User: The target is the bacterial molybdopterin synthase catalytic subunit: MNRVTDDPIALEPLLTETADPSAGALVVFGGTVRDHHEGRRVAAIAYSAYRPMAERVLAELEAEVTERYGVQACRIVHRVGELAVGEESVVVVVRAAHRAEAFEAGRYAIDTLKVRAPFWKDEHYEDGTRAYQSGVPLAP
The starting nanobody, numbered sequentially along its chain, is: QLQLVESGGGLVQAGGSLRLSCTASGSTAMMGWFRQGPGKEREFVAVIFHVDGKTYYVDSVKGRFTISRDNAKNTLYLQMNSLKSEDTAVYYCAARSDDPSNTNYWGKGTRVTVSS

The predicted pose of the binder on its target:
């Protein structure tokens, strides 16, 4: 399964792909689209990324988490395109020997993804406006 | 709320160079450049991450464009060399805040026109 997808994120394949008899803990994190942002009601969010770079950054993060915490698996999938309220934009799956490193790895993965992941979101508000400001071009 | 102000756009001949600047009003986790050419969708150009300074570029600009950041001035740069007509676009600065909200912010854009 690719790390970047246009489709709804399918959890079952990730659980199958990461299964490991030596792992006694499973942590799953899902980031979902909320119905508001900065006090305004949200109709949808558009996510975009340059996919070759996004795939590489997520692969590097998975490897970093695995090495740092000694976990059996770390898999991250992020969705791009237009997402409705309640849809998952990101899923993180961690398989570890014990619960302590599973939770720590899962937390580190999502926190680090938020600051290093090259996914750009644009909220589409219910009044038809968008999150990013309309620019006025600089004078030539 | 984070504010981004671009500058440095203009008219340049093919093969020439321009340097774009973007000043951020606060701390960022990452900053980058996007562009929107005539009749095209906004596309990624380059990004730099604050934590480790890693940079990434879209393939079409590798070797020609260099992204950099002056942390003391909270200023992002894009050095554009060997410019081609296909580089003609409005260039937008983008940033992600480094607070827990991880909010994305966009500048108003600066126009770059590459003439033959």
């Amino acid at each position: 399964m690719n790390r970047v997808t246009d489709d709804p994120i399918a959890l079952e394949p990730l659980l199958t792909e990461t299964a490991d008899p030596s792992a006694g803990a499973l942590v799953v994190f899902g980031g979902t689209v909320r119905d508001h942002h900065e006090g305004r009601r949200v109709a949808a969010i558009a996510y975009s990324a340059y996919r070759p770079m996004a795939e590489r950054v997520l692969a590097e993060l998975e490897a970093e988490v695995t090495e740092r915490y000694g976990v059996q698996a770390c898999r991250i999938v992020h969705r791009v395109g237009e997402l409705a309220v309640g849809e998952e934009s990101v899923v993180v799956v961690v398989r570890a020997a014990h619960r302590a490193e599973a939770f720590e790895a899962g937390r580190y993965a999502i926190d680090t993804l938020k600051v290093r992941a090259p996914f750009w979101k644009d909220e589409h508000y219910e009044d038809g406006t968008r999150a990013y400001q309309s620019g006025v071009p600089l004078a030539p | 709320q984070l504010q981004l102000v671009e500058s440095g756009g203009g008219l340049v001949q093919a093969g020439g160079s321009l340097r774009l600047s973007c000043t951020a009003s606060g701390s960022t986790a990452m900053m980058g450049w996007f562009r929107q050419g005539p009749g095209k969708e906004r596309e990624f150009v380059a990004v730099i991450f604050h934590v480790d300074g890693k940079t990434y570029y879209v393939d079409s600009v590798k070797g020609r464009f260099t992204i950099s950041r002056d942390n003391a001035k909270n200023t992002l740069y894009l050095q554009m060399n060997s410019l081609k007509s296909e580089d003609t676009a409005v260039y937008y600065c983008a940033a992600r805040s480094d607070d827990p909200s991880n909010t994305n912010y966009w500048g108003k854009g600066t126009r770059v026109t590459v003439s033959s």

Expert: All structures and outcomes here are computed predictions, not measurements.

User: Does A29V+S101D gain or lose affinity? Binder A29 rests against target V115, and S101 grazes target K121.

Expert: It gains predicted affinity and becomes the current lead. V29 stays against target V115, while D101 forms a salt bridge with target R34, meets H37 and makes a backbone hydrogen bond to K121. Binder V51, T103 and Y105 also reach target R116, H37 and E38, respectively. The charge pair plausibly helps, but this mutant cannot separate the two mutations.

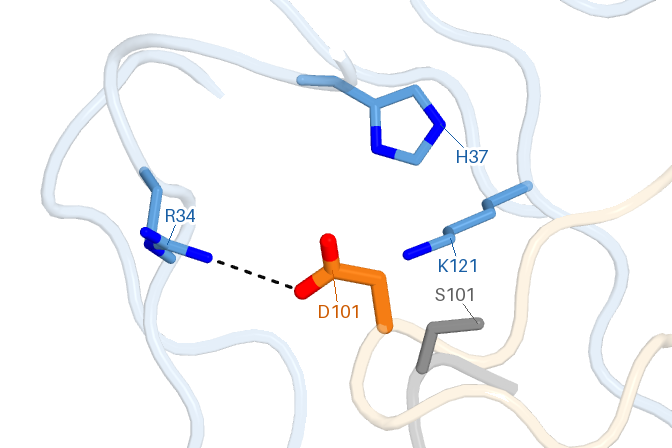
S101D beside target R34, H37 and K121, with the old side chain gray, the new one orange and target residues blue. In every panel, a dashed line is a polar contact in that particular model; some don't hold up in repeat predictions, and the text doesn't count them.

User: Is N104T a gain, a loss or neutral? N104 touches target W120 and hydrogen-bonds to the K121 backbone.

Expert: Neutral, as predicted here, so the current lead stays. T104 keeps those interactions and also leans on target K121, while binder V47 reaches target W120. Either small polar side chain seems to serve.

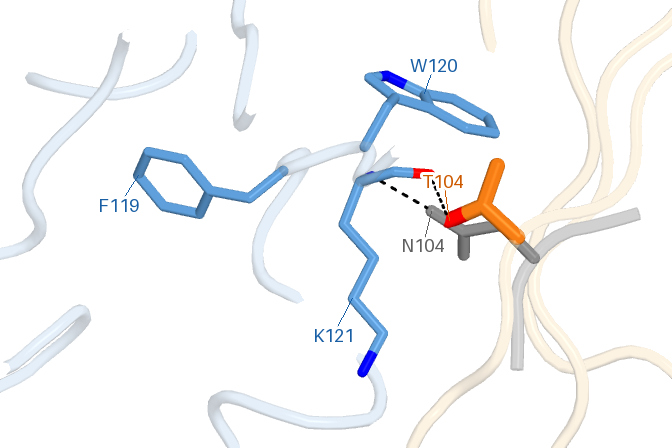
N104T beside target F119, W120 and K121.

User: Summarise what K54T+D101G does to binding. K54 only brushes target E60, and D101 engages target R34, H37 and K121.

Expert: Predicted binding is reduced. Neither new residue holds a steady contact with the target. Losing the salt bridge is the likelier cause, though K54T could contribute.

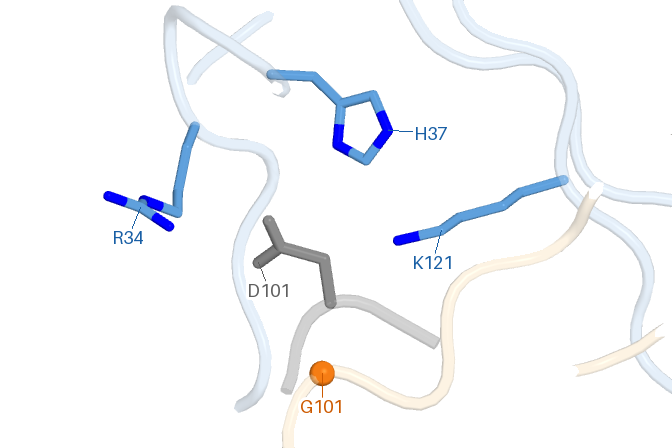
D101G beside target R34, H37 and K121.

User: Does D101S alone, replacing that same partner of target R34, raise or lower affinity?

Expert: It lowers predicted affinity. Serine merely skims target K121, and binder Y56 loses target V57. This isolates the value of D101, whose negative charge probably suits the positive R34.

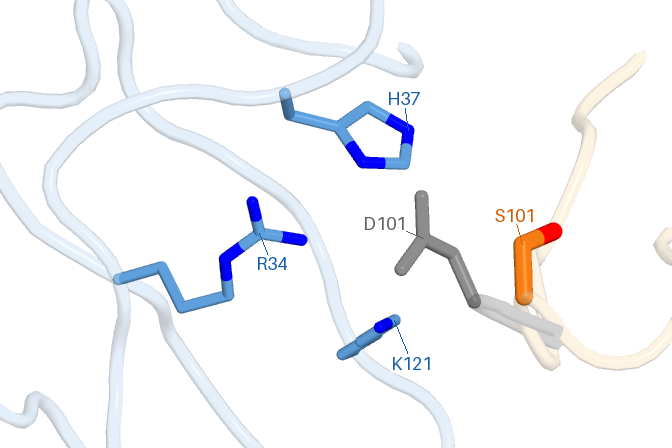
D101S beside target R34, H37 and K121.

User: How would you label F49E+T103A? F49 lies against target R116, A117 and P118, and T103 against target H37.

Expert: A predicted loss. E49 hardly reaches target R116, and A103 has no stable contact. Binder M30 picks up R116 as binder V51 loses it. Glutamate forms no salt bridge to make up for the missing hydrophobic ring, but either mutation may be responsible.

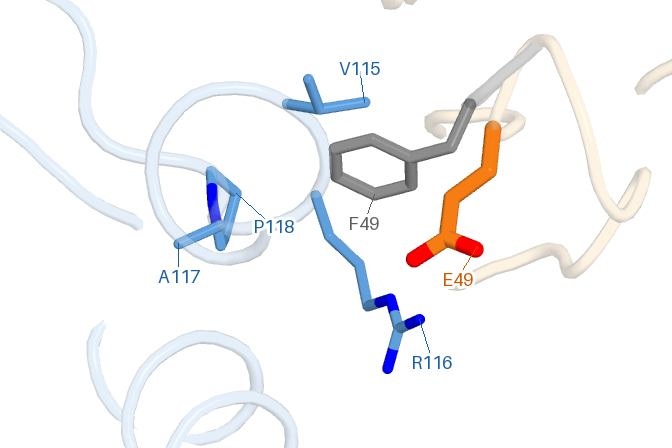
F49E beside target V115, R116, A117 and P118.

User: What is the consequence of F49I, which replaces the same ring along target R116 to P118?

Expert: Predicted binding is enhanced, and this becomes the current lead. I49 keeps target R116, which binder M30 now touches too. The contacts alone do not explain the gain, though a compact, branched hydrophobic residue may fit better than a ring.

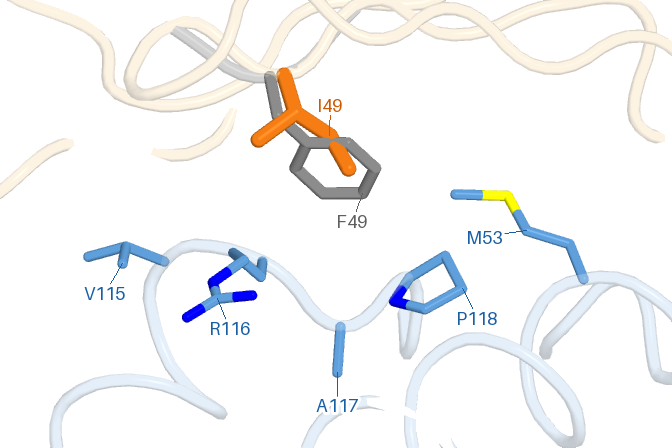
F49I beside target M53 and V115 to P118.

User: Does I49M+A94Y gain or lose affinity? I49 sits against target R116, and A94 against target W120.

Expert: It loses a great deal of predicted affinity. Both positions keep their partners, but binder M30 loses target W120. A bulky tyrosine may crowd the space around that tryptophan, although I49M cannot be ruled out.

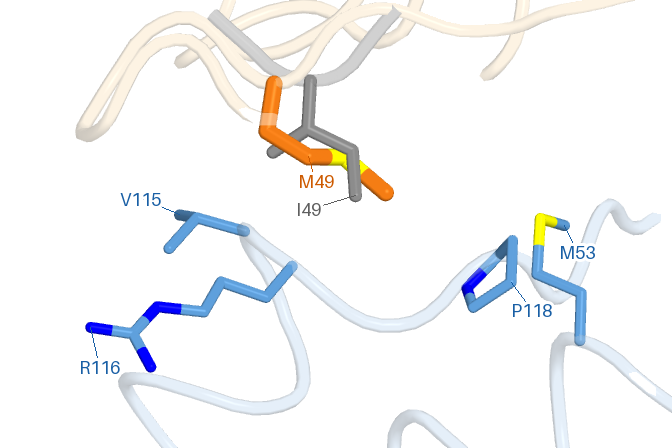
I49M beside target M53, V115, R116 and P118.

User: Label R96K+Y105D as gain, loss or neutral. R96 hydrogen-bonds to the target backbone at K114, A117 and F119, and Y105 to target E38.

Expert: Neutral in the prediction. K96 keeps the bond to target F119 and lies against W120, while binder N102 bonds to the target K114 backbone. D105 has no lasting contact. The lost hydrogen bonds appear dispensable or compensated.

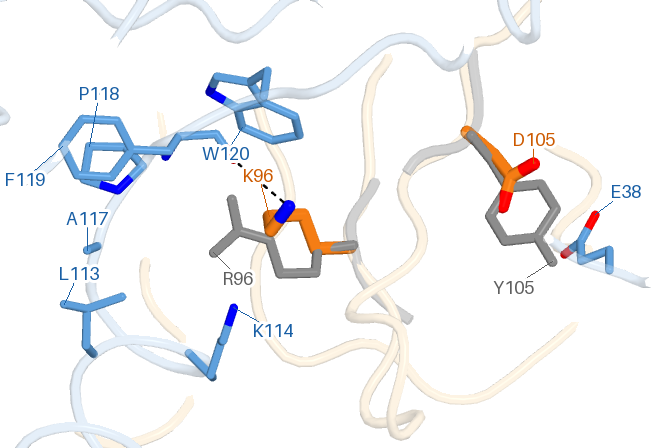
R96K+Y105D with target residues including E38, K114, A117, F119 and W120.

User: Summarise the effect of Y105T alone, again replacing the partner of target E38.

Expert: Modelled binding is essentially unaltered. T105 makes no steady contact, which suggests that the bond to E38 adds little.

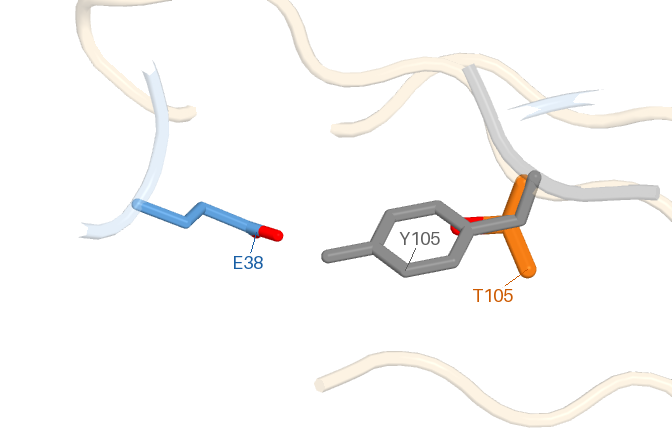
Y105T beside target E38.

User: Does affinity rise or fall with V29M+M30V? V29 touches target V115, and M30 touches target R116 and W120.

Expert: Predicted affinity falls. M29 still meets target V115, and V30 keeps W120 but loses R116. Valine may be too short to span this surface, though the larger residue at 29 could also cost something.

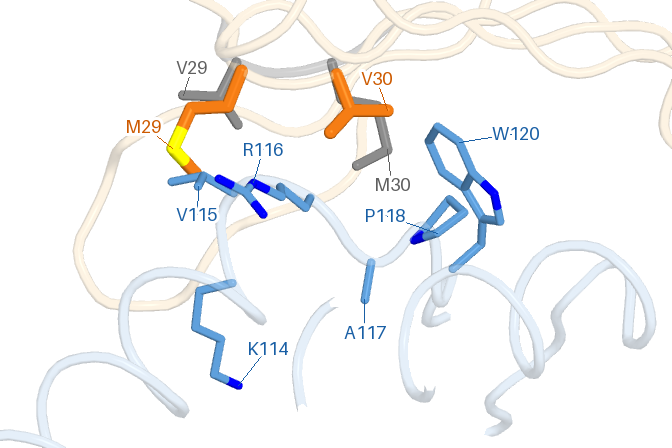
V29M+M30V beside target K114 to P118 and W120.

User: Which label fits M30I+A95Y? M30 spans target R116 and W120, while A95 just grazes W120.

Expert: A computed loss. I30 keeps those partners and adds target V115, and Y95 still only grazes W120. The contacts do not explain the drop; tyrosine may be hard to accommodate within the nanobody.

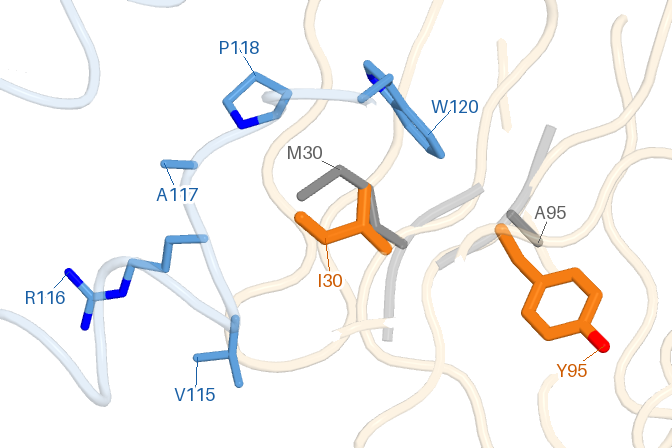
M30I+A95Y beside target V115 to P118 and W120.

User: What does R96K do by itself, given the arginine's bonds to the target backbone at K114, A117 and F119?

Expert: Expected binding is about the same. Again K96 bonds to target F119 and touches W120, while binder N102 bonds to the target K114 backbone. Arginine's wider hydrogen-bond network seems unnecessary.

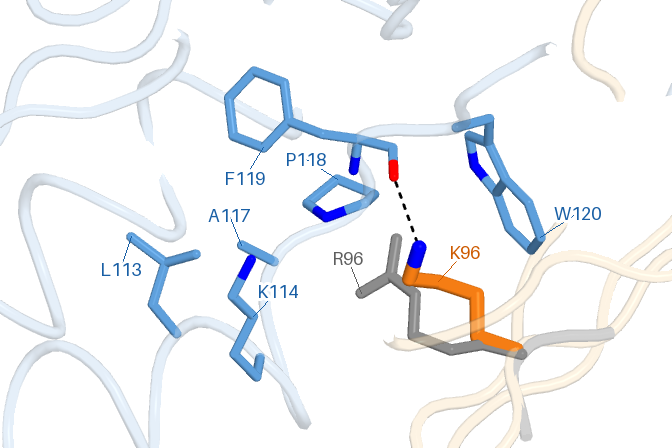
R96K beside target L113, K114 and A117 to W120.

User: Does I49K gain or lose affinity? I49 rests on target R116.

Expert: It loses predicted affinity heavily. The nanobody shifts, and K49 meets target M53. Binder D101 loses its salt bridge, and Y56 and V58 lose target V57 and Y50. Binder Y92 reaches target Y132, while binder R42 pairs with target D122 but nears the like-charged R130. A positive charge beside target R116 probably disrupts the original fit.

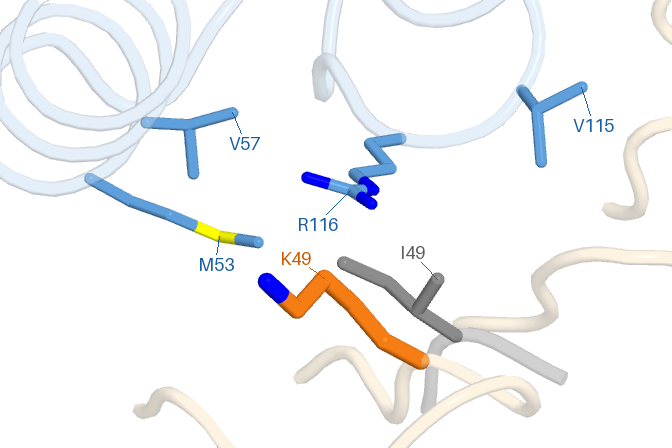
I49K beside target M53, V57, V115 and R116.

User: Is T28Q+N104T a gain, a loss or neutral? T28 has no stable contact, while N104 touches target W120 and bonds to the K121 backbone.

Expert: The prediction is neutral. Q28 finds no partner, and T104 keeps the old interactions while leaning on target K121. Binder M30 reaches target A117, and binder V47 and R96 reach target W120, without evident benefit.

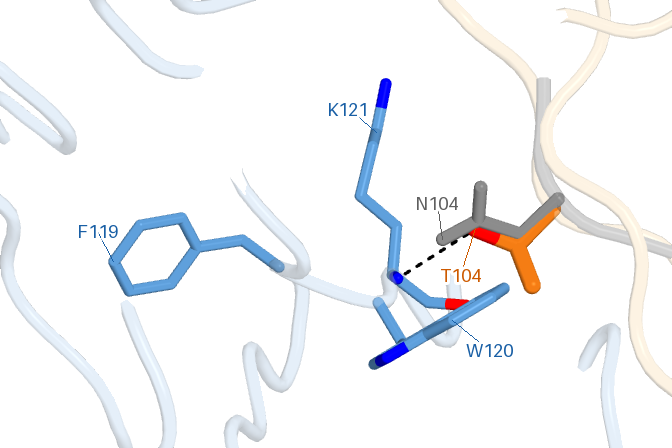
N104T beside target F119, W120 and K121.

User: Summarise R96I+N104T. R96 bonds to the target backbone at K114, A117 and F119, and N104 engages target W120 and K121.

Expert: Predicted binding is enhanced, and both mutations enter the current lead. I96 trades those hydrogen bonds for nonpolar contact with target P118 and W120, and T104 behaves as before. Binder M30 gains target V115 and A117 but loses W120, binder V47 gains target P118, and binder Y56 loses target V57. Since N104T is neutral in earlier mutants, R96I probably drives the gain by matching the proline and tryptophan rings, though it is not tested alone.

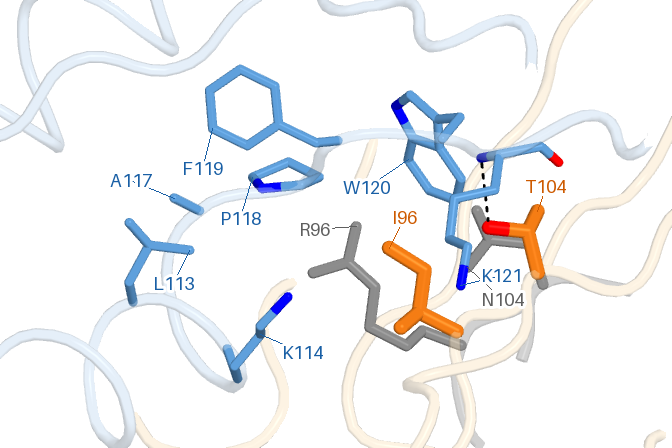
R96I+N104T beside target L113, K114 and A117 to K121.

User: Does T28Q+M30I gain or lose affinity? T28 has no steady partner, and M30 now runs along target V115 to P118.

Expert: Neither is predicted. Q28 remains free, and I30 exchanges target A117 for W120, while binder D99 comes near the like-charged target E38. Isoleucine seems an adequate hydrophobic substitute here.

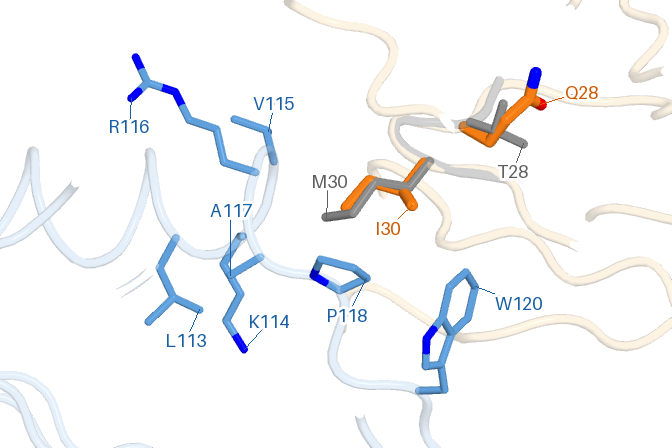
T28Q+M30I beside target L113 to P118 and W120.

User: How would you label Y56N? Y56 touches target M53.

Expert: Neutral for modelled binding. N56 still reaches M53, although binder I96 loses target P118. The aromatic ring appears optional.

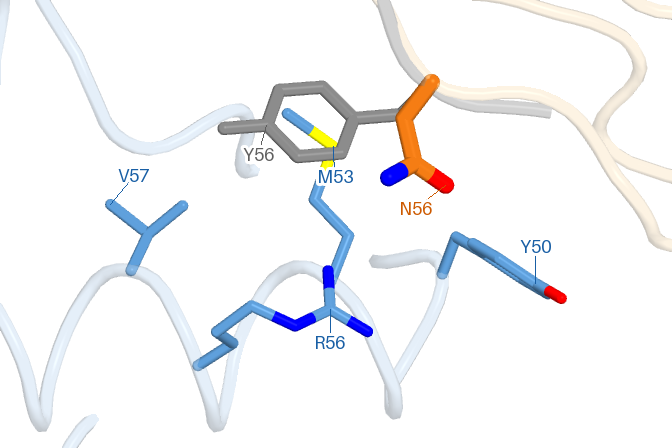
Y56N beside target Y50, M53, R56 and V57.

User: What is the consequence of N102D+T104M? N102 touches target K114, while T104 lies against target W120 and K121 and bonds to the K121 backbone.

Expert: Predicted binding is greatly reduced. D102 gains a salt bridge with target K114, and binder D59 bonds to target Y50, but M104 loses the backbone bond. Binder I49, I96 and W106 also lose target M53, P118 and W120, respectively. The longer methionine may unsettle the interface, though the two mutations are not separated.

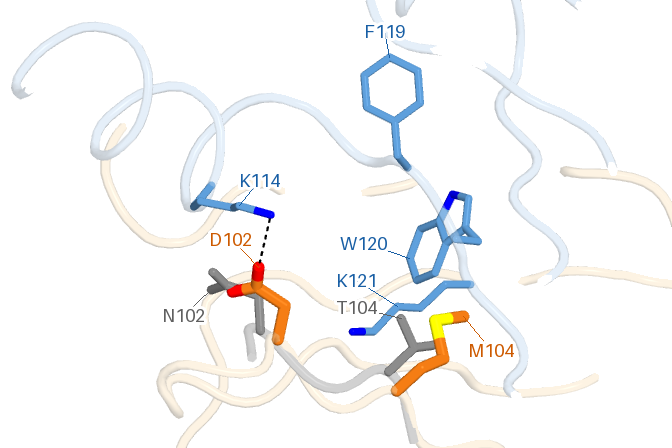
N102D+T104M beside target K114, F119, W120 and K121.

User: Which design is best overall, and what does this target want from a binder?

Expert: The best carries A29V+F49I+R96I+S101D+N104T and is predicted to bind far better than the start, with a confidently modelled interface: QLQLVESGGGLVQAGGSLRLSCTASGSTVMMGWFRQGPGKEREFVAVIIHVDGKTYYVDSVKGRFTISRDNAKNTLYLQMNSLKSEDTAVYYCAAISDDPDNTTYWGKGTRVTVSS

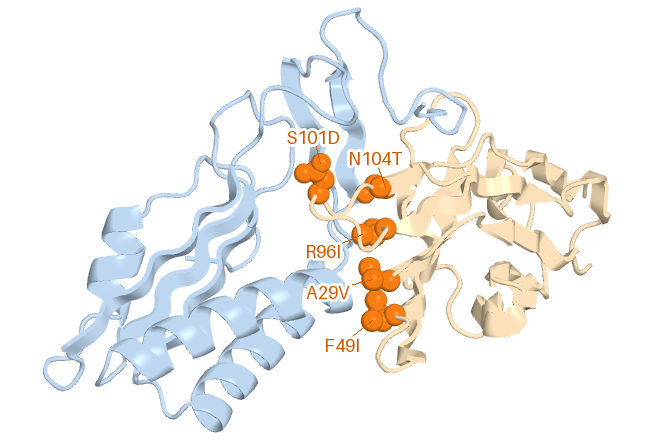
The final complex, with the target pale blue, the binder pale orange and side chains that differ from the start as orange spheres.

The predictions favor hydrophobic cover for the target stretch from V115 to W120. Binder M30, V47, I49 and I96 gather around target P118, while binder F34, V47, A94, I96, T104 and W106 surround target W120. Isoleucine is favored at 49 and probably at 96. On the polar side, they favor aspartate at 101, facing target R34, and threonine or asparagine at 104, bonding to the target K121 backbone. Binder positions 28, 56 and 105 tolerate the substitutions tried.

They disfavor lysine at 49 and removal of the aspartate at 101. Paired mutations suggest, less firmly, avoiding glutamate at 49, valine at 30, tyrosine at 94 or 95, and methionine at 104.